The starting design is a 64-residue minibinder, modelled as two helices lying against a response regulator, a protein with a CheY-like receiver domain.

Target: MEAFEILLVEDNPGYVRLMTEALKEDNVPSNLSVVMDGIEALSFLRRENRYAYASLPDLILLDLNMPKKNGYEVLAEIKNDPDLRHIPVVVMTTSNTEEDILTCYDLNANCYIVKPIDLDRFMGTVRSVVNFWFGVVKLMKSK

Starting design: SLERLKGYKKAHEDSLNATLATVRRLKAASGGEERARYQKAENAVIEFKSIIMEQHDEIIAANQ

Folding the sequences together gives this model.
Amino acid sequence: MEAFEILLVEDNPGYVRLMTEALKEDNVPSNLSVVMDGIEALSFLRRENRYAYASLPDLILLDLNMPKKNGYEVLAEIKNDPDLRHIPVVVMTTSNTEEDILTCYDLNANCYIVKPIDLDRFMGTVRSVVNFWFGVVKLMKSK
Amino acid sequence: SLERLKGYKKAHEDSLNATLATVRRLKAASGGEERARYQKAENAVIEFKSIIMEQHDEIIAANQ
């Protein structure tokens, strides 16, 4: 079975560790790649520089609060690129404001998730997201 | 606006219900291990839908 490729765009090492732990507890065979800012995210997706041999992800988990290039710009570039716009983008971020949520959906984010404060809810949410998109990607490939 | 937030909730709900219906049709047409895989997929969609609808409701409540 080919591994499910996940790109996590997150600069907080605590959340990166939690994501890693959540994925270990699941039977989904997955590879997690981590980039810590928007410039690196786009370089990864375009397989530029040190990412020349990276696998294109099946799922992108995107935090809005990042240095260098903000998450909205990254989302817009992904969804406006014909080679990338098919990849589901799940925004996972601390903001619950109307403006942030509407902007992301207007930019064609597949899902917007406010990071739960509760650790068990966070881990459960991450696993549910991955399990869902793993299933959807498999259905698309069976065509 | 609040109406746009509700609109995105409705669109997401409709999309998830369509996915669930597709998985259920595939499960009904399957047997053995294939049916077990679709059962796991169905359970995953149900759980994901519950989490996402709750997130939409919490967001709408916070912005009233």
């Amino acid at each position: 079975m080919e591994a499910f490729e996940i790109l996590l765009v997150e600069d907080n090492p605590g959340y990166v560790r939690l994501m890693t732990e959540a994925l270990k507890e699941d039977n989904v065979p997955s590879n997690l790649s981590v980039v810590m800012d928007g410039i690196e995210a786009l370089s990864f997706l375009r397989r530029e520089n040190r990412y020349a041999y990276a696998s294109l992800p099946d799922l992108i988990l995107l935090d809005l609060n990042m240095p260098k290039k903000n998450g909205y710009e990254v989302l817009a570039e992904i969804k406006n690129d014909p080679d990338l716009r098919h990849i589901p983008v799940v925004v996972m971020t601390t903001s619950n404001t109307e403006e942030d949520i509407l902007t992301c959906y207007d930019l064609n984010a597949n899902c917007y998730i406010v990071k739960p404060i509760d650790l068990d809810r966070f881990m459960g949410t991450v696993r549910s997201v991955v399990n869902f998109w793993f299933g959807v990607v498999k259905l698309m490939k069976s065509k | 606006s609040l109406e746009r937030l509700k609109g995105y909730k409705k669109a997401h709900e409709d999309s998830l219900n369509a996915t669930l219906a597709t998985v259920r049709r595939l499960k009904a047409a399957s047997g053995g291990e294939e049916r077990a895989r679709y059962q796991k997929a169905e359970n995953a969609v149900i759980e994901f839908k519950s989490i996402i609808m709750e997130q939409h409701d919490e967001i709408i409540a916070a912005n009233q």

On the binder's first helix, Leu5 and Tyr8 rest against target Leu102, while Arg4 forms a salt bridge with target Asp106. The second helix lays Phe48 against target Val129 and Phe132, and points Glu54 and Glu58 at target Arg121. Below, any residue numbered above 64 is the target's, and the rest are the binder's unless stated.

All structures and binding outcomes here are computer predictions, not measurements. Each variant is built on and compared with the reference, the best design so far.

## Variant 1

Is there a binding penalty for F48V/A62G?

Prediction: Yes, a large one. The model cannot place this binder reliably, so there are no new contacts to read. In the reference, Phe48 lies against Val129 and Phe132, while Ala62 only grazes Asn96. Losing the ring is a plausible cause, though glycine can also loosen a helix.

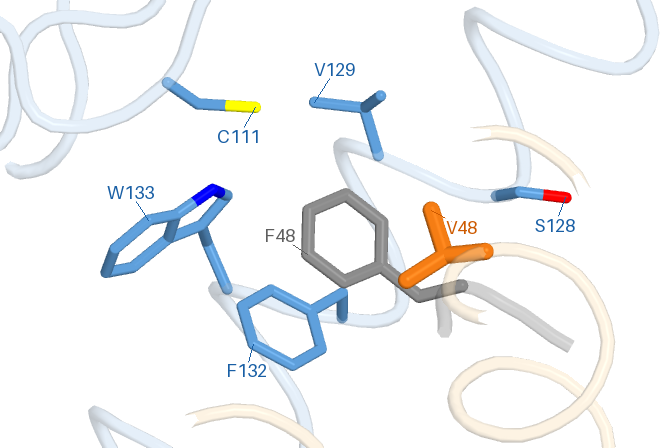
F48V near target Val129 and Phe132, with the old side chain gray, the new one orange and target residues blue. In every panel, a dashed line is a polar contact in that particular model; some don't hold up in repeat predictions, and the text doesn't count them.

## Variant 2

How does R37E/K40W affect complex formation?

Prediction: It is favoured, and this becomes the reference. Neither original side chain holds a steady contact. Now Trp40 settles against Asn131 and Gly135, while Glu37 brushes Leu139. The broad indole ring probably helps by covering unused target surface, although the two mutations are not separated.

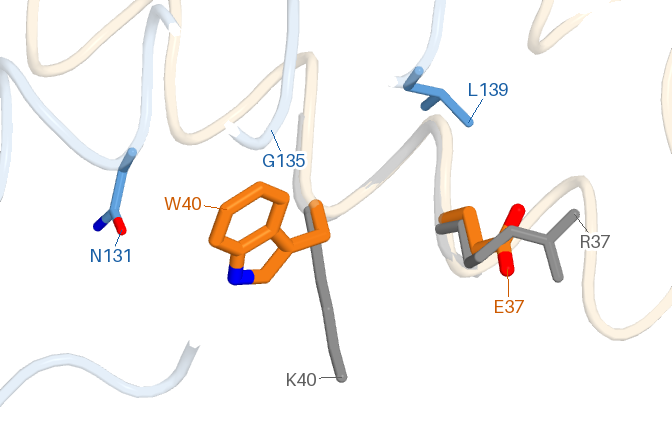
K40W and R37E with target Asn131, Gly135 and Leu139.

## Variant 3

Is L2A/H12Y/E37D/W40Y a favourable change?

Prediction: No, it is unfavourable, despite several new contacts. Ala2 makes a backbone hydrogen bond to Glu98, Tyr12 reaches Tyr105 and the Asn110 backbone, Asp37 pairs with Lys138, and Tyr40 hydrogen-bonds to Asn131. These contacts do not explain the decline.

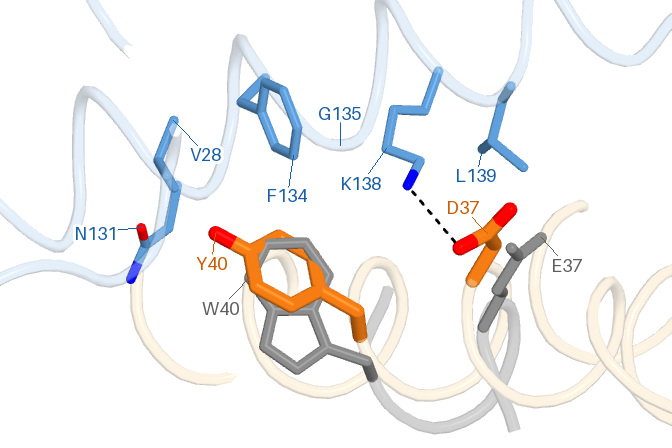
W40Y and E37D with target Asn131, Phe134, Gly135 and Lys138.

## Variant 4

Does A41I cost any binding?

Prediction: No, it brings a gain and is carried forward. Alanine hardly reaches Val136 and Leu139, whereas isoleucine nestles against Gly135 and Leu139. Glycine leaves room on a helix surface, which the larger hydrophobic side chain seems to fill. Nearby, Trp40 shifts from Gly135 to target Val28, and Tyr38 gains a hydrogen bond to Ser142.

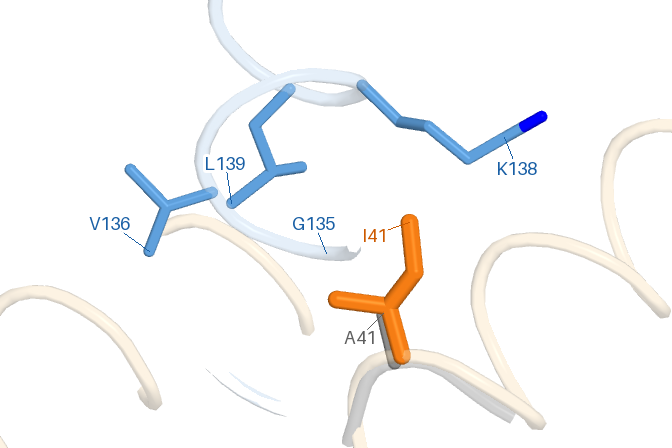
A41I beside target Gly135, Val136 and Leu139.

## Variant 5

What does H12Q/N63F do to complex formation?

Prediction: It is essentially unaffected, so the reference stays. Gln12 trades histidine's contact with Cys111 for a hydrogen bond to the Asn110 backbone. Phe63 still leans on Glu98 but gives up asparagine's hydrogen bonds to the backbone of Asn96 and Glu98. Gains and losses may simply cancel.

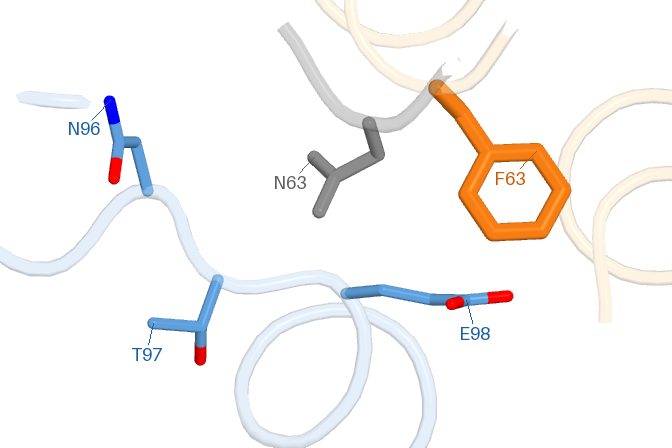
N63F near target Asn96, Thr97 and Glu98.

## Variant 6

Is K9Y/A29G/Q55F/N63L good for binding?

Prediction: Yes, and all four mutations enter the reference. Gln55 touches Ile113 and hydrogen-bonds to the Val114 backbone; Phe55 instead spreads across Ile113, Pro116, Arg121 and Thr125. Tyr9 only skims Ile101 and Tyr105, Gly29 has no lasting contact, and Leu63 rests on Glu98 without asparagine's hydrogen bonds. The ring at 55, covering a partly nonpolar patch, is the likeliest contributor, but it is not tested alone.

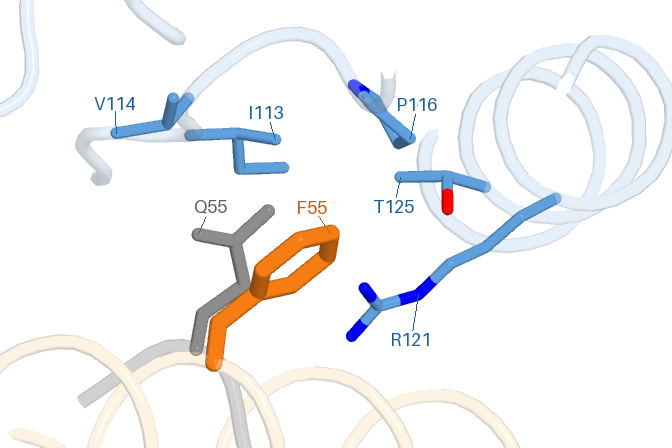
Q55F among target Ile113, Pro116, Arg121 and Thr125.

## Variant 7

Any binding penalty from E54D?

Prediction: None to speak of, and no bonus either. Aspartate is one carbon shorter than glutamate, and the salt bridge to Arg121 fades to a glancing contact. That bridge looks dispensable, perhaps because Glu58 pairs with the same arginine. The reference keeps Glu54.

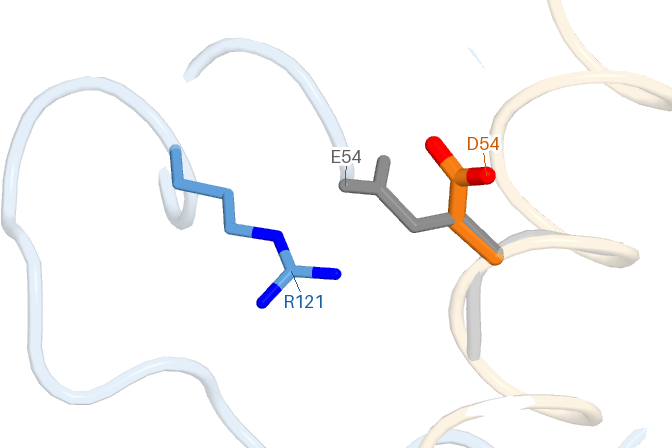
E54D opposite target Arg121.

## Variant 8

How does the complex fare with I41A/E47L/F55P/E58D?

Prediction: Its formation is disfavoured. Ala41 gives back isoleucine's snug fit against Gly135 and Leu139, undoing an earlier gain. Pro55 touches only Val114, and proline tends to disrupt helices. Asp58 loses the bridge to Arg121, while Leu47 meets Ser128 as glutamate does. Several losses probably add up.

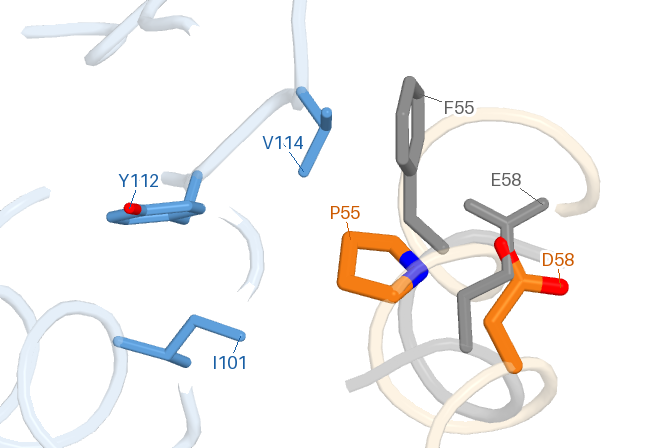
F55P and E58D near target Ile101, Tyr112 and Val114, with the old binder laid onto the new pose.

## Variant 9

Does L2N help binding?

Prediction: It is neutral and is not kept. Leu2 hydrogen-bonds to Glu98 through its backbone, whereas Asn2 makes only slight contact, and Ser1 loses its bond to Glu98 too. These bonds at the binder's tip appear to contribute little.

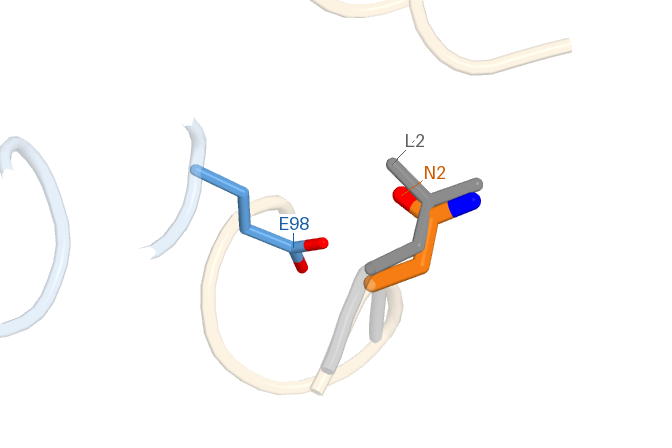
L2N beside target Glu98.

## Variant 10

Does L5F/Y9F/F48L/I52A carry a binding penalty?

Prediction: Yes, a severe one, and no dependable binding arrangement emerges. Three of the mutations alter hydrophobic contacts in the reference: Leu5 on Ile101 and Leu102, Phe48 on Val129 and Phe132, and Ile52 on Ile113. Disturbing both helices at once may be too much, but no single culprit can be named.

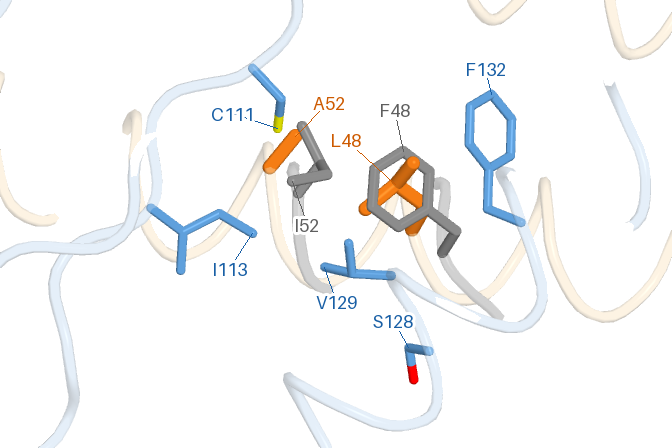
F48L and I52A with target Ile113, Val129 and Phe132.

## Variant 11

What happens to complex formation with R4E/F48L?

Prediction: It is strongly disfavoured. Glu4 still touches Leu102, but puts a negative charge beside Asp106, where arginine forms a salt bridge. Leu48 keeps contact with Val129 and Phe132, though it lacks the flat ring and loses Phe48's backbone hydrogen bond to Ser128. Charge repulsion, a poorer fit or both could be responsible.

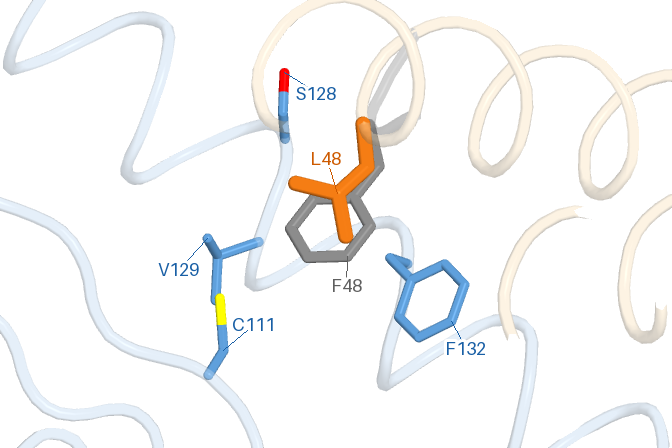
F48L against target Ser128, Val129 and Phe132.

## Variant 12

Is S1V/F55W a change for the better?

Prediction: No, it is highly unfavourable. Val1 rests on Glu98 in place of serine's backbone hydrogen bond. Trp55 keeps Ile113, Pro116 and Arg121, adds Val114 and loses Thr125. The indole may be too bulky here, but such modest contact changes do not clearly account for so large a drop.

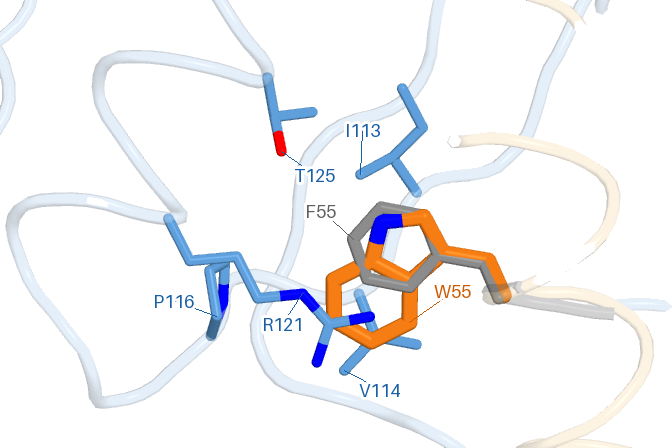
F55W among target Ile113, Val114, Pro116, Arg121 and Thr125.

## Variant 13

Is there a price in binding for L5R?

Prediction: Yes, a steep one. Arg5 gains a salt bridge with Glu98 but abandons leucine's contacts with Ile101 and Leu102. On the other helix, Phe55 slips off Pro116, Arg121 and Thr125. This lone mutation suggests that Leu5 is a hydrophobic anchor that a charge pair cannot replace.

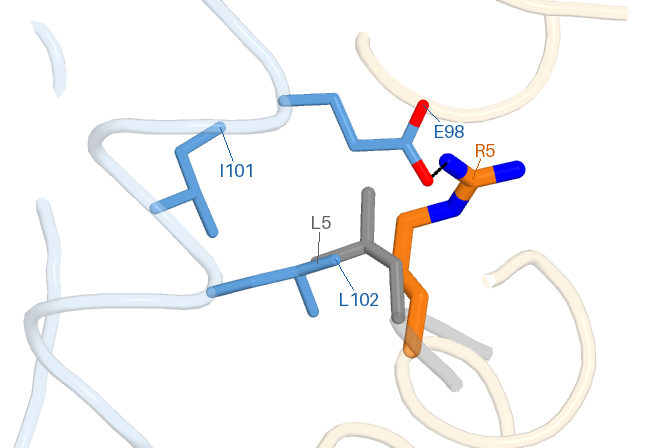
L5R with target Glu98, Ile101 and Leu102.

## Variant 14

How does T19D influence complex formation?

Prediction: It makes little difference and is not adopted. Thr19 only skirts Phe132 and Leu139, and aspartate does likewise, also brushing Val136. The position seems peripheral enough to tolerate a charge near these hydrophobic residues.

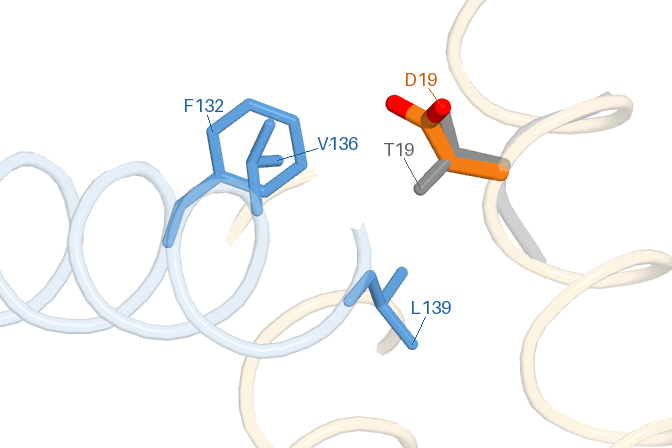
T19D near target Phe132, Val136 and Leu139.

## Variant 15

Would Y9I/E47N/I51E/E54Q favour binding?

Prediction: No, it weakens binding. Ile9 loses tyrosine's faint contacts, Asn47 draws back from Ser128, and Gln54 gives up the Arg121 bridge. Glu51 stays on Thr125 and adds a hydrogen bond, but replaces a hydrophobic side chain with a charged one. Partly burying that charge could be costly, though the other mutations may share the blame.

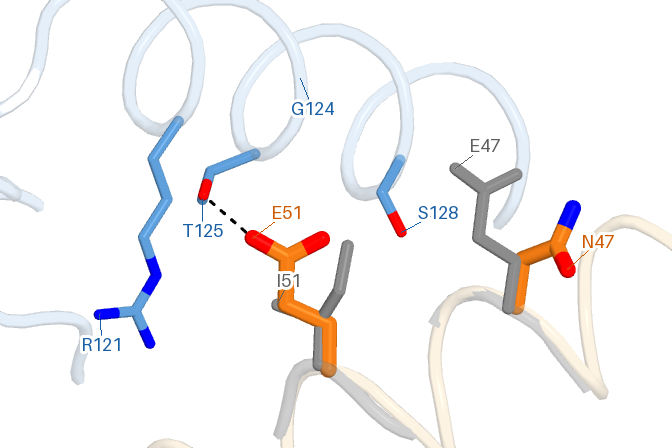
I51E and E47N with target Thr125 and Ser128.

## Variant 16

Any loss of binding from F48Y/E54Q?

Prediction: No real loss or gain, and the reference stands. Tyr48 reproduces phenylalanine's contacts with Val129 and Phe132 and its backbone hydrogen bond to Ser128, suggesting that either ring will serve. Gln54 drops the Arg121 salt bridge, which again appears optional.

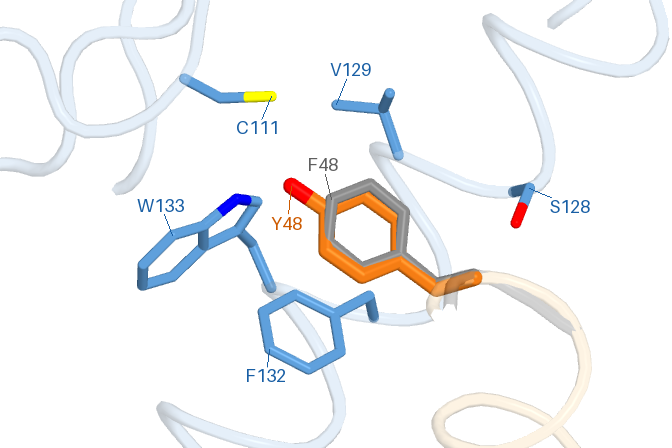
F48Y against target Ser128, Val129 and Phe132.

## Variant 17

What is the effect of T22Q/F48S on complex formation?

Prediction: It is heavily disfavoured. Gln22 reaches Leu139, where threonine has no steady contact. Ser48 hydrogen-bonds to Ser128 and still touches Phe132, but loses Val129, while neighbouring Glu47 and Ile51 lose their hold on Ser128 and Thr125. A small polar residue probably leaves this hydrophobic site underfilled.

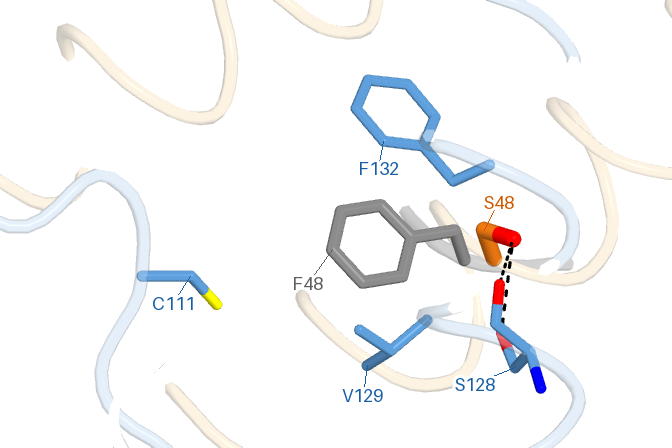
F48S beside target Ser128, Val129 and Phe132.

## Variant 18

Is L16A/E37A favourable for binding?

Prediction: No, it is unfavourable. Leu16 lies against Phe132, and in the current reference Glu37 forms a salt bridge with Lys138. Neither alanine keeps a steady contact, and Ile52 also comes away from Ile113. Either shortened side chain could account for the decline.

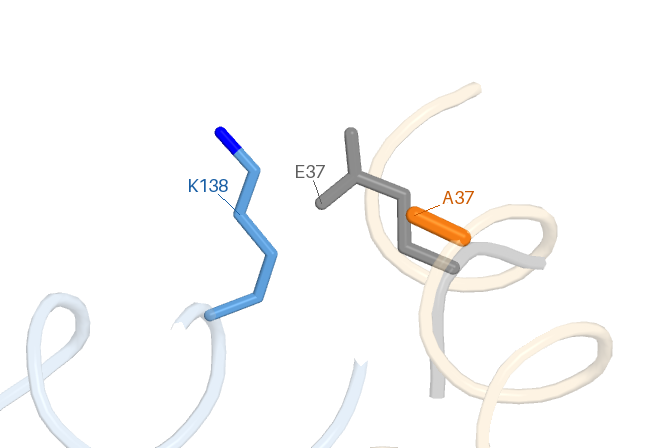
E37A opposite target Lys138.

## What this target wants

The best design is variant 6, which carries K9Y/A29G/R37E/K40W/A41I/Q55F/N63L. It has a confidently modelled interface and is predicted to bind far better than the starting design.

Final design: SLERLKGYYKAHEDSLNATLATVRRLKAGSGGEERAEYQWIENAVIEFKSIIMEFHDEIIAALQ

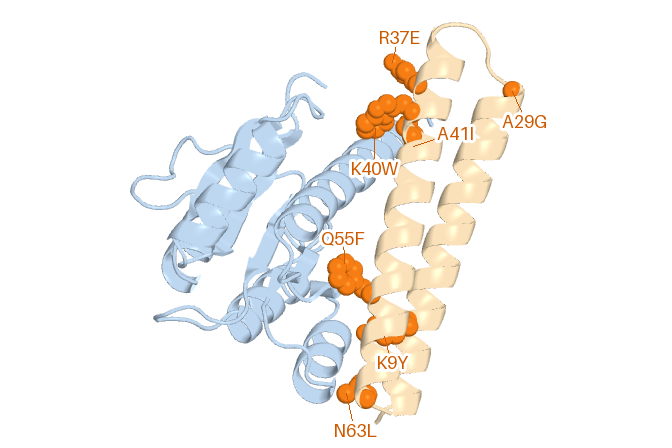
The whole final complex, with the target pale blue, the binder pale orange and side chains that differ from the start as orange spheres.

The predictions favour well-fitted hydrophobic side chains along both binder helices. The clearest cases, each tested alone, are leucine at 5 against target Ile101 and Leu102, and isoleucine at 41 against target Gly135 and Leu139. Position 48 appears to need phenylalanine or tyrosine over target Val129 and Phe132: every variant with a nonaromatic residue there fares far worse, though each carries other mutations too.

Also from combined mutations, the predictions lean toward phenylalanine at 55 by target Ile113 and Pro116, tryptophan at 40 by target Asn131, and keeping Leu16, Ile51 and Ile52. Arg4 and Glu37 supply matching charges for target Asp106 and Lys138. Positions 2, 19 and 54 tolerate the changes tried.

The things to avoid, on these predictions, are arginine at 5, a nonaromatic residue at 48 and, less certainly, an acid at 4 or 51 and proline or tryptophan at 55. A new hydrogen bond or salt bridge is not expected to make up for a lost hydrophobic anchor.